Target, an antitoxin Xre/MbcA/ParS-like toxin-binding domain-containing protein from Comamonadaceae: MTRDIYVSAAEAAALLREGQQYRHDRLRAADMITVEEAGLIMGVDDSTIAAWIVAGKCIGLGDPDGAMKLPRWQFEPSAWSSIQRIGRSLGTRDCWQIFDFLETPASALGGLTPRVALEQGMPVQRVLAAATAYAH

Starting nanobody (VHH): QVQLVESGGGLVQPGGRLRLSCAASGFTSRIFLMQWYRQSPGTERELVAAIYVRAGRTDYGDSVKGRFTISRDNAKTTVYLEMNSLKPEDTATYYCSAFDEDDQYWGRGTQVTVSS

Predicted structure:
Amino acid sequence: MTRDIYVSAAEAAALLREGQQYRHDRLRAADMITVEEAGLIMGVDDSTIAAWIVAGKCIGLGDPDGAMKLPRWQFEPSAWSSIQRIGRSLGTRDCWQIFDFLETPASALGGLTPRVALEQGMPVQRVLAAATAYAH
Amino acid sequence: QVQLVESGGGLVQPGGRLRLSCAASGFTSRIFLMQWYRQSPGTERELVAAIYVRAGRTDYGDSVKGRFTISRDNAKTTVYLEMNSLKPEDTATYYCSAFDEDDQYWGRGTQVTVSS
């Protein structure tokens, strides 16, 4: 029996609204910091953080109606540069795509998300290999 | 020209201590992050310690937490690694790394050998 995978216009609009609500709610979580907070953590200016987001060196997530929010874990001194390398392996600079990868459990990582794997000290090369596989 | 120079390595007995230094020079942009890595033959390079040299926040690899301390000088161009309670498994070449706003740089390394 073949399942019908097509959705109506009303179903597509509802799915879009749910995705927008997810992003809005995710950006309000305790692990999201401001550009100013990131600059203070790293000892650099806000403009430097902004330039790094554009260059793909770190993740900045924009709410359509709100300020930029940044995942805090990327600013641990031991974690720096991992985001840029992951983005290269994924073949994207889209911060939401990189963030979604980081938050998606992967069998190649023993069921851990890439973010948790990095936090637990897994070699970055294993996470980079998972990123390459994810993109294909 | 950009240089990172490690020093302070040597031979020490188990339970001993050493202090490594990494001096940065020739940078045209401000250094914001310095790290210590180590590598034994046949293994991958392992992060040991890291510091945001301006902000002072530190982090450590699990195997060295509580035994090693990273710190910086007042000019924030030199970082130190105080290594206490040294074990044979700490034997490695220790490399300094530094980030300015654009790039990452590496030193040539200094050897630490912990042996009786």
């Amino acid at each position: 029996m073949t399942r019908d995978i097509y959705v109506s216009a009303a179903e597509a609009a509802a799915l879009l609204r749910e995705g927008q609500q997810y992003r809005h709610d995710r950006l309000r979580a305790a692990d999201m910091i401001t550009v100013e907070e990131a600059g203070l953590i790293m000892g650099v200016d806000d403009s430097t953080i902004a330039a790094w987001i554009v260059a793909g060196k770190c993740i900045g997530l924009g709410d359509p109606d709100g300020a930029m929010k940044l995942p805090r874990w990327q600013f641990e001194p031991s974690a720096w540069s991992s985001i840029q390398r992951i983005g290269r392996s994924l073949g994207t600079r889209d911060c939401w795509q990189i963030f979604d990868f980081l938050e998606t459990p992967a069998s190649a990582l023993g069921g851990l998300t890439p973010r948790v794997a990095l936090e637990q000290g897994m070699p970055v090369q294993r996470v980079l290999a998972a990123a390459t596989a994810y993109a294909h | 020209q950009v240089q990172l120079v490690e020093s302070g390595g040597g031979l020490v007995q188990p339970g001993g201590r050493l202090r490594l230094s990494c001096a940065a020079s020739g940078f045209t942009s401000r250094i914001f992050l310095m790290q210590w890595y180590r590598q034994s033959p046949g293994t991958e390079r392992e992060l040991v310690a890291a510091i945001y040299v301006r902000a002072g926040r530190t982090d450590y690899g699990d195997s060295v937490k509580g035994r090693f301390t990273i710190s910086r000088d007042n000019a924030k161009t030199t970082v130190y690694l105080e290594m206490n309670s040294l074990k044979p498994e700490d034997t490695a070449t220790y490399y300094c790394s530094a980030f300015d706003e654009d790039d990452q740089y590496w030193g040539r390394g200094t050897q630490v050998t912990v042996s009786s």

The site combined a largely nonpolar target surface (I41, M42, V44, W52, P77 and W80) with the charged K57 and E76. Binder F32 and L33 in CDR1 and F99 in CDR3 gathered around target W80, CDR2 covered target P77, and binder E101 and D102 in CDR3 reached target K57. Numbering is sequential along each chain and follows no antibody scheme. All structures and binding outcomes were computed, not measured.

Step 1, F32D with L33M in CDR1, was predicted to diminish binding sharply. Binder F32 had lain against target M42, V44, W52 and W80; the aspartate instead formed a salt bridge with target K57, and the pose shifted. Binder M33 kept the leucine's contacts with target P77 and W80. In this pose, the new charge pair probably could not repay the lost packing.

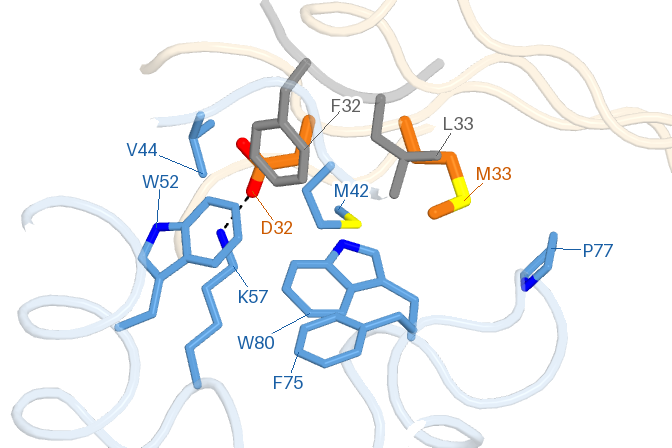
F32D and L33M near target M42, W52, K57 and W80, with old side chains gray, new ones orange and target residues blue. In every panel, a dashed line is a polar contact in that particular model; the text counts only contacts that most of the models share.

Step 2 paired S29G in CDR1 with A55T in CDR2, and computed binding went up. Binder position 29 had no lasting target contact in either form. A55 had only grazed target residues 40–43, whereas T55 hydrogen-bonded to the backbone of target I41, and binder R54 gained a bond to that of target G43. These bonds plausibly helped, though neither mutation was tested alone. Both entered the working design.

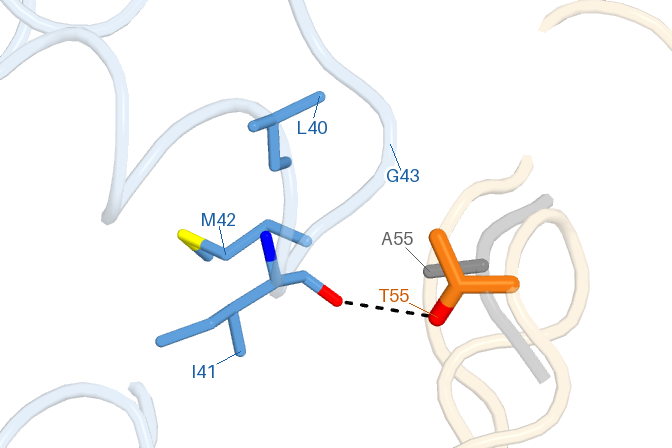
A55T beside target L40, I41, M42 and G43.

Step 3, F32D with A50V in CDR2, was expected to reduce affinity greatly. It removed the binder's ring from the patch around target M42 and W80 and enlarged a side chain facing target P77. No reliable pose emerged, so the new contacts were unknown.

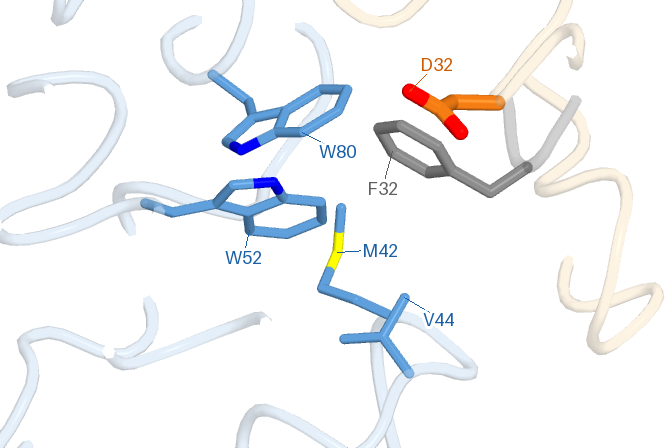
F32D with target M42, V44, W52 and W80.

Step 4 combined F32D, L33M and F99S, and was predicted to boost binding. In a shifted pose, binder D32 stayed against target M42 and hydrogen-bonded to target W80, whose indole NH suits a carboxylate. M33 added target M42 and E76 to the leucine's contacts, while S99 only skimmed target W80 and S81, where F99 had packed. Shrinking residue 99 may have let CDR1 settle differently than in step 1, although S29G and A55T were now present too. All three mutations were carried forward.

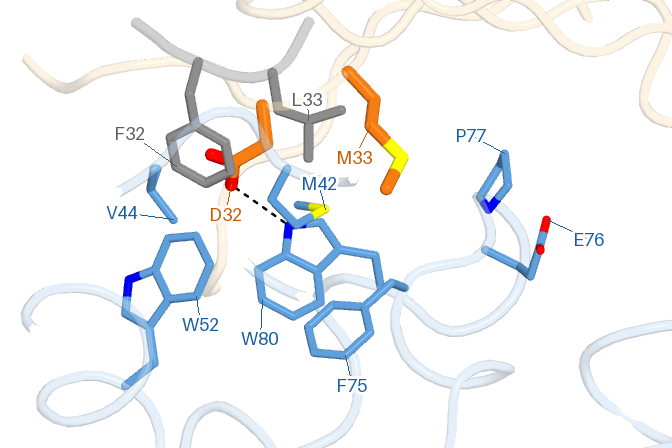
F32D and L33M with target M42, E76, P77 and W80.

In step 5, M33Y and D102S sent computed binding down steeply. Binder Y33 lost the methionine's contact with target M42 and bonded to the backbone of target F75, while binder Y52 and R54 lost their bonds to the target backbone. S102 gave up the aspartate's salt bridge with target K57. Either a disturbed CDR2 or the missing charge could have been responsible.

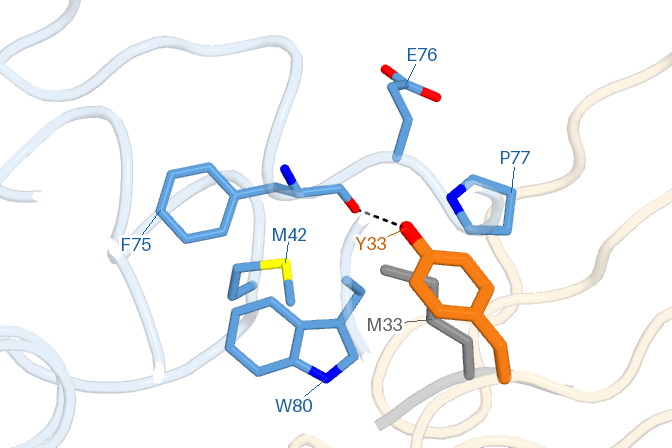
M33Y among target M42, F75, P77 and W80.

Step 6, Y52E with R54T in CDR2, was predicted to be strongly deleterious. Binder Y52 had rested on target I41 and M42 and bonded to the F75 backbone, while binder R54 had bonded to the backbone of target M42 and G43. The variant could not be placed with confidence, but its shorter side chains seemed ill suited to those roles.

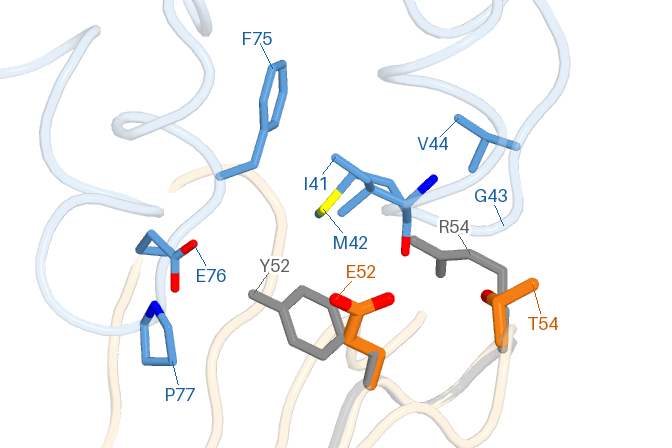
Y52E and R54T laid onto the earlier design's pose, near target I41, M42, G43 and F75.

Step 7 introduced Y52W and E101D, which were expected to reduce affinity substantially. Binder E101 had lain along target W52, K57 and W80, forming a salt bridge with the lysine. Aspartate has less reach, and tryptophan at binder position 52 is bulkier than tyrosine and lacks its hydroxyl. Without a dependable pose, both explanations remained tentative.

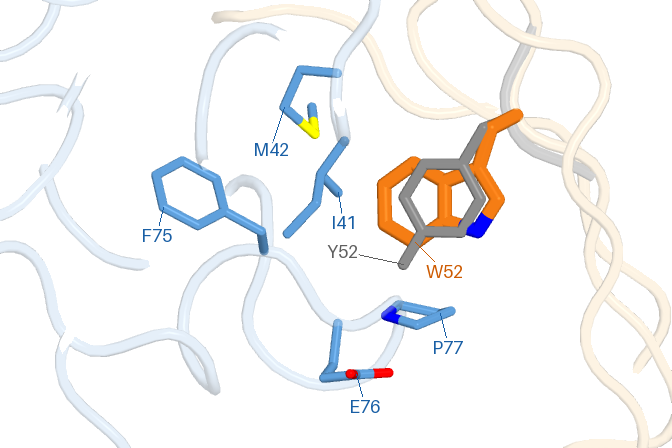
Y52W laid onto the earlier design's pose, near target I41, M42 and F75.

With D32F, S99F and Q104E in step 8, computed binding fell a long way. Both restored rings met target W80, but binder M33 and R54 lost their interactions with target M42. Binder position 104 merely brushed target S81 before and after. The two rings together may have favored a poorer seating of the neighboring residues.

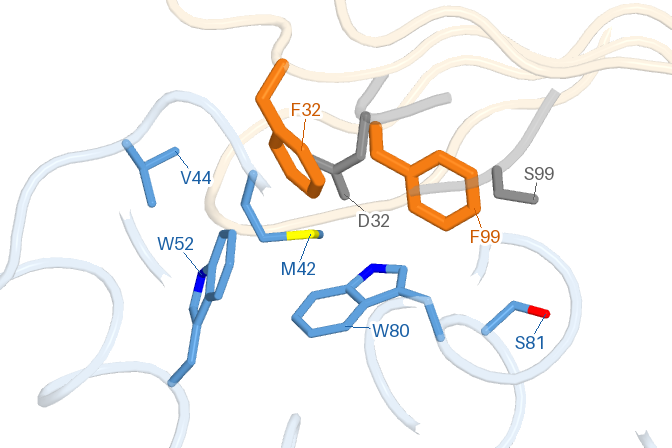
D32F and S99F with target M42, W52, W80 and S81.

Step 9, M33F with D100T, was predicted to diminish binding severely. Binder F33 touched the same target residues as methionine, and T100 kept its backbone bond to target S81. Binder R54 lost its bond to target G43 and binder L47 left target P77, but other contacts formed, so the size of the drop was not well explained.

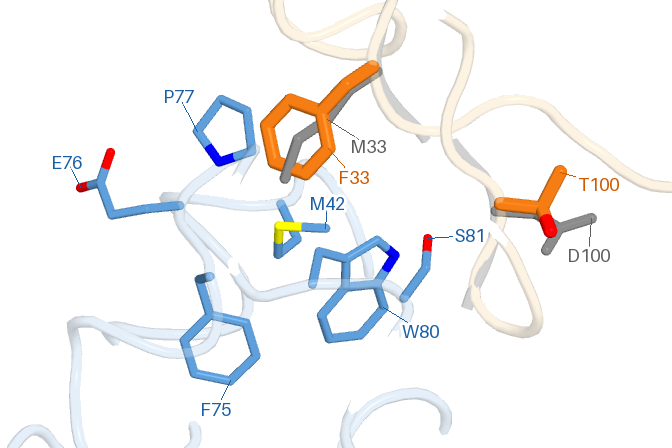
M33F and D100T near target M42, P77, W80 and S81.

Step 10 made R54N and T55I, and computed binding dropped heavily. Binder N54 kept the bond to the target M42 backbone but lost the arginine's bond to target G43 and its packing against V44. Binder position 55, by now at the margin of the interface, stayed there as isoleucine. Lost reach at position 54 was a plausible cause.

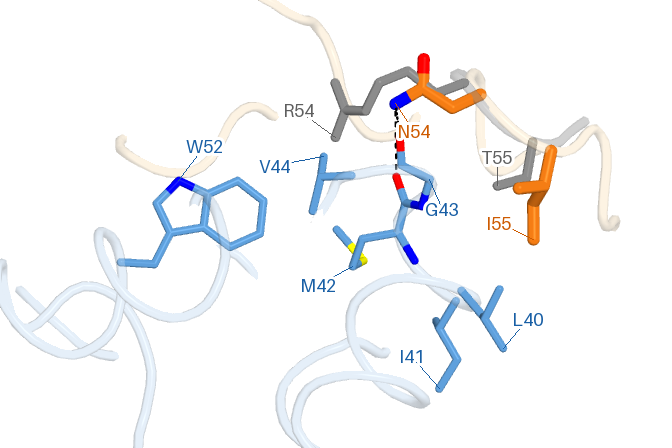
R54N and T55I beside target I41, M42, G43 and V44.

Step 11, D32L with E101L, was predicted to be deleterious. Both leucines packed against target W52 and W80, but they could not supply the aspartate's hydrogen bond to target W80 or the glutamate's salt bridge with target K57. Binder D100 and D103 also lost their backbone bonds to target S81. Nonpolar contact apparently did not replace these polar links.

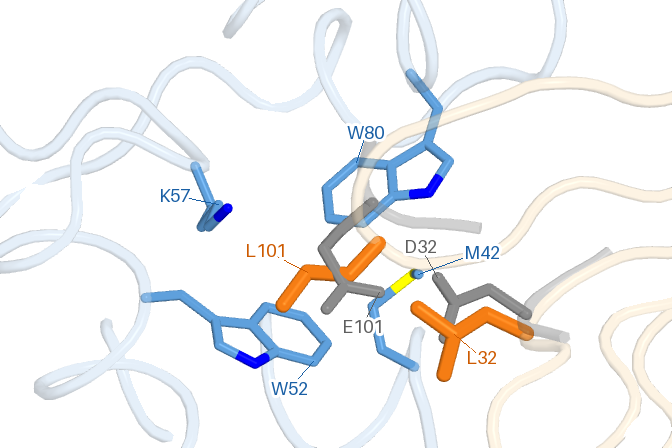
E101L and D32L with target M42, W52, K57 and W80.

In step 12, R54L and D100E were expected to reduce affinity markedly. No trustworthy pose was found. A leucine side chain cannot donate hydrogen bonds, which probably cost binder position 54 its hold on target M42 and G43. Binder D100 had bonded to target S81 through its backbone, leaving the effect of lengthening it unclear.

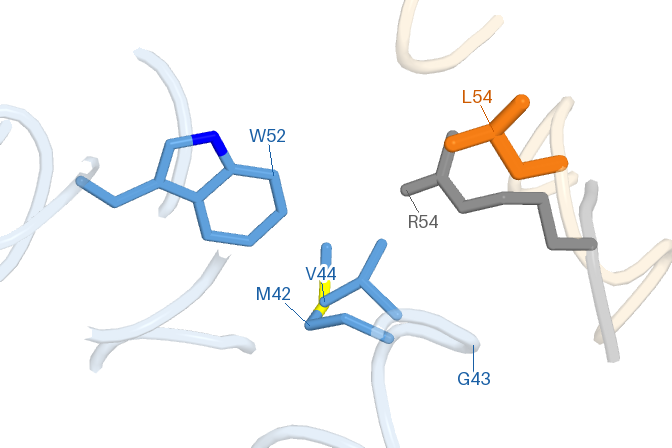
R54L with target M42, G43, V44 and W52.

Step 13, R57Y with D59G in CDR2, was predicted to be highly deleterious. In the working design, binder R57 scarcely reached target I41, and binder D59 sat near the like-charged target E76. Those contacts did not explain the loss, and the variant's pose was too uncertain to interpret.

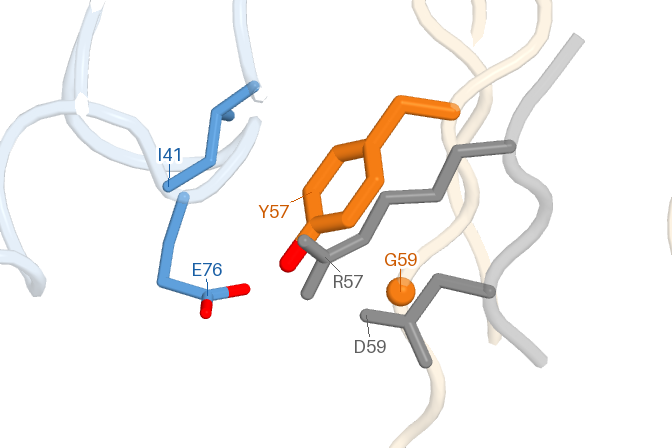
R57Y and D59G with target I41 and E76.

Step 14, A50V with D103W, was expected to enhance affinity. In CDR3, W103 retained the backbone bond to target S81 and added packing against target R85, a good partner for an aromatic ring. Binder V50 stayed on target P77, now joined by binder Q35, and binder D59 no longer crowded target E76. Either mutation could have contributed, and both joined the working design.

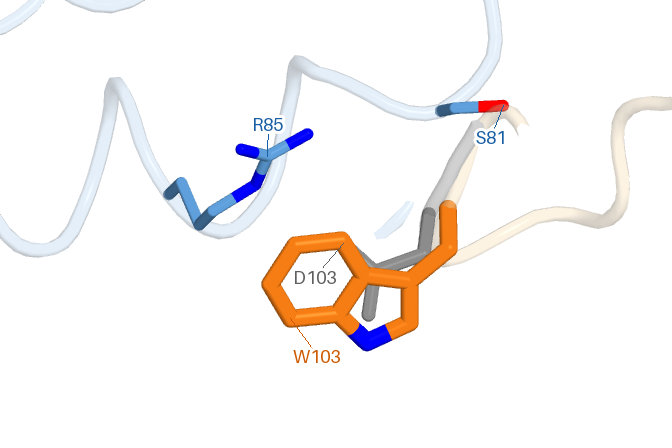
D103W beside target S81 and R85.

Step 15 brought M33I and R54M, and computed binding went down sharply. The variant had no convincing pose. Branched isoleucine may have fitted poorly where the flexible binder M33 had spanned target M42, E76, P77 and W80, and methionine at binder position 54 offered length without arginine's hydrogen-bond donors.

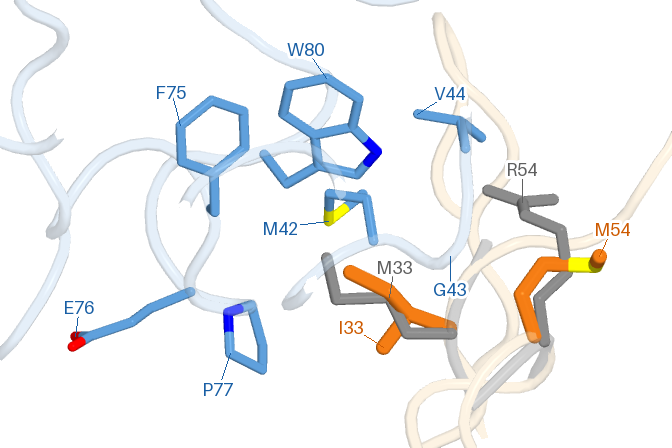
R54M and M33I laid onto the earlier design's pose, near target M42, G43, P77 and W80.

The best design came from step 14 and was predicted to bind far better than the start. It carried S29G, F32D, L33M, A50V, A55T, F99S and D103W: QVQLVESGGGLVQPGGRLRLSCAASGFTGRIDMMQWYRQSPGTERELVAVIYVRTGRTDYGDSVKGRFTISRDNAKTTVYLEMNSLKPEDTATYYCSASDEDWQYWGRGTQVTVSS

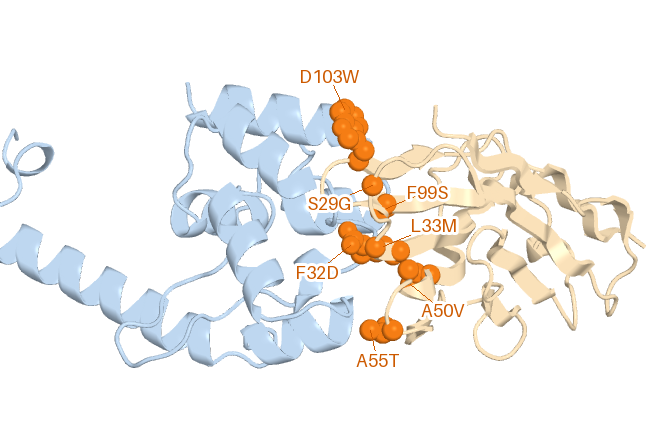
The whole final complex, with the target pale blue, the binder pale orange and side chains that differ from the start as orange spheres.

Overall, the predictions favored a binder that covered target M42, P77 and W80 while satisfying nearby polar groups. In CDR1, that meant a small hydrogen-bond acceptor at 32 and a flexible methionine at 33, accompanied by a small residue at CDR3 position 99. In CDR2, it meant tyrosine at 52 and arginine at 54 to engage the target backbone, with a small nonpolar residue at 50 over target P77. In CDR3, it meant acidic side chains at 101 and 102 for target K57, backbone bonds from 100 and 103 to target S81, and an aromatic ring at 103 against target R85.

The predictions disfavored binders with D32 while F99 remained, aromatic or beta-branched residues at 33, replacements for Y52, R54 or the R57 and D59 pair, or loss of the charges facing target K57. Because every step changed several residues, these preferences applied most firmly to the combinations tried.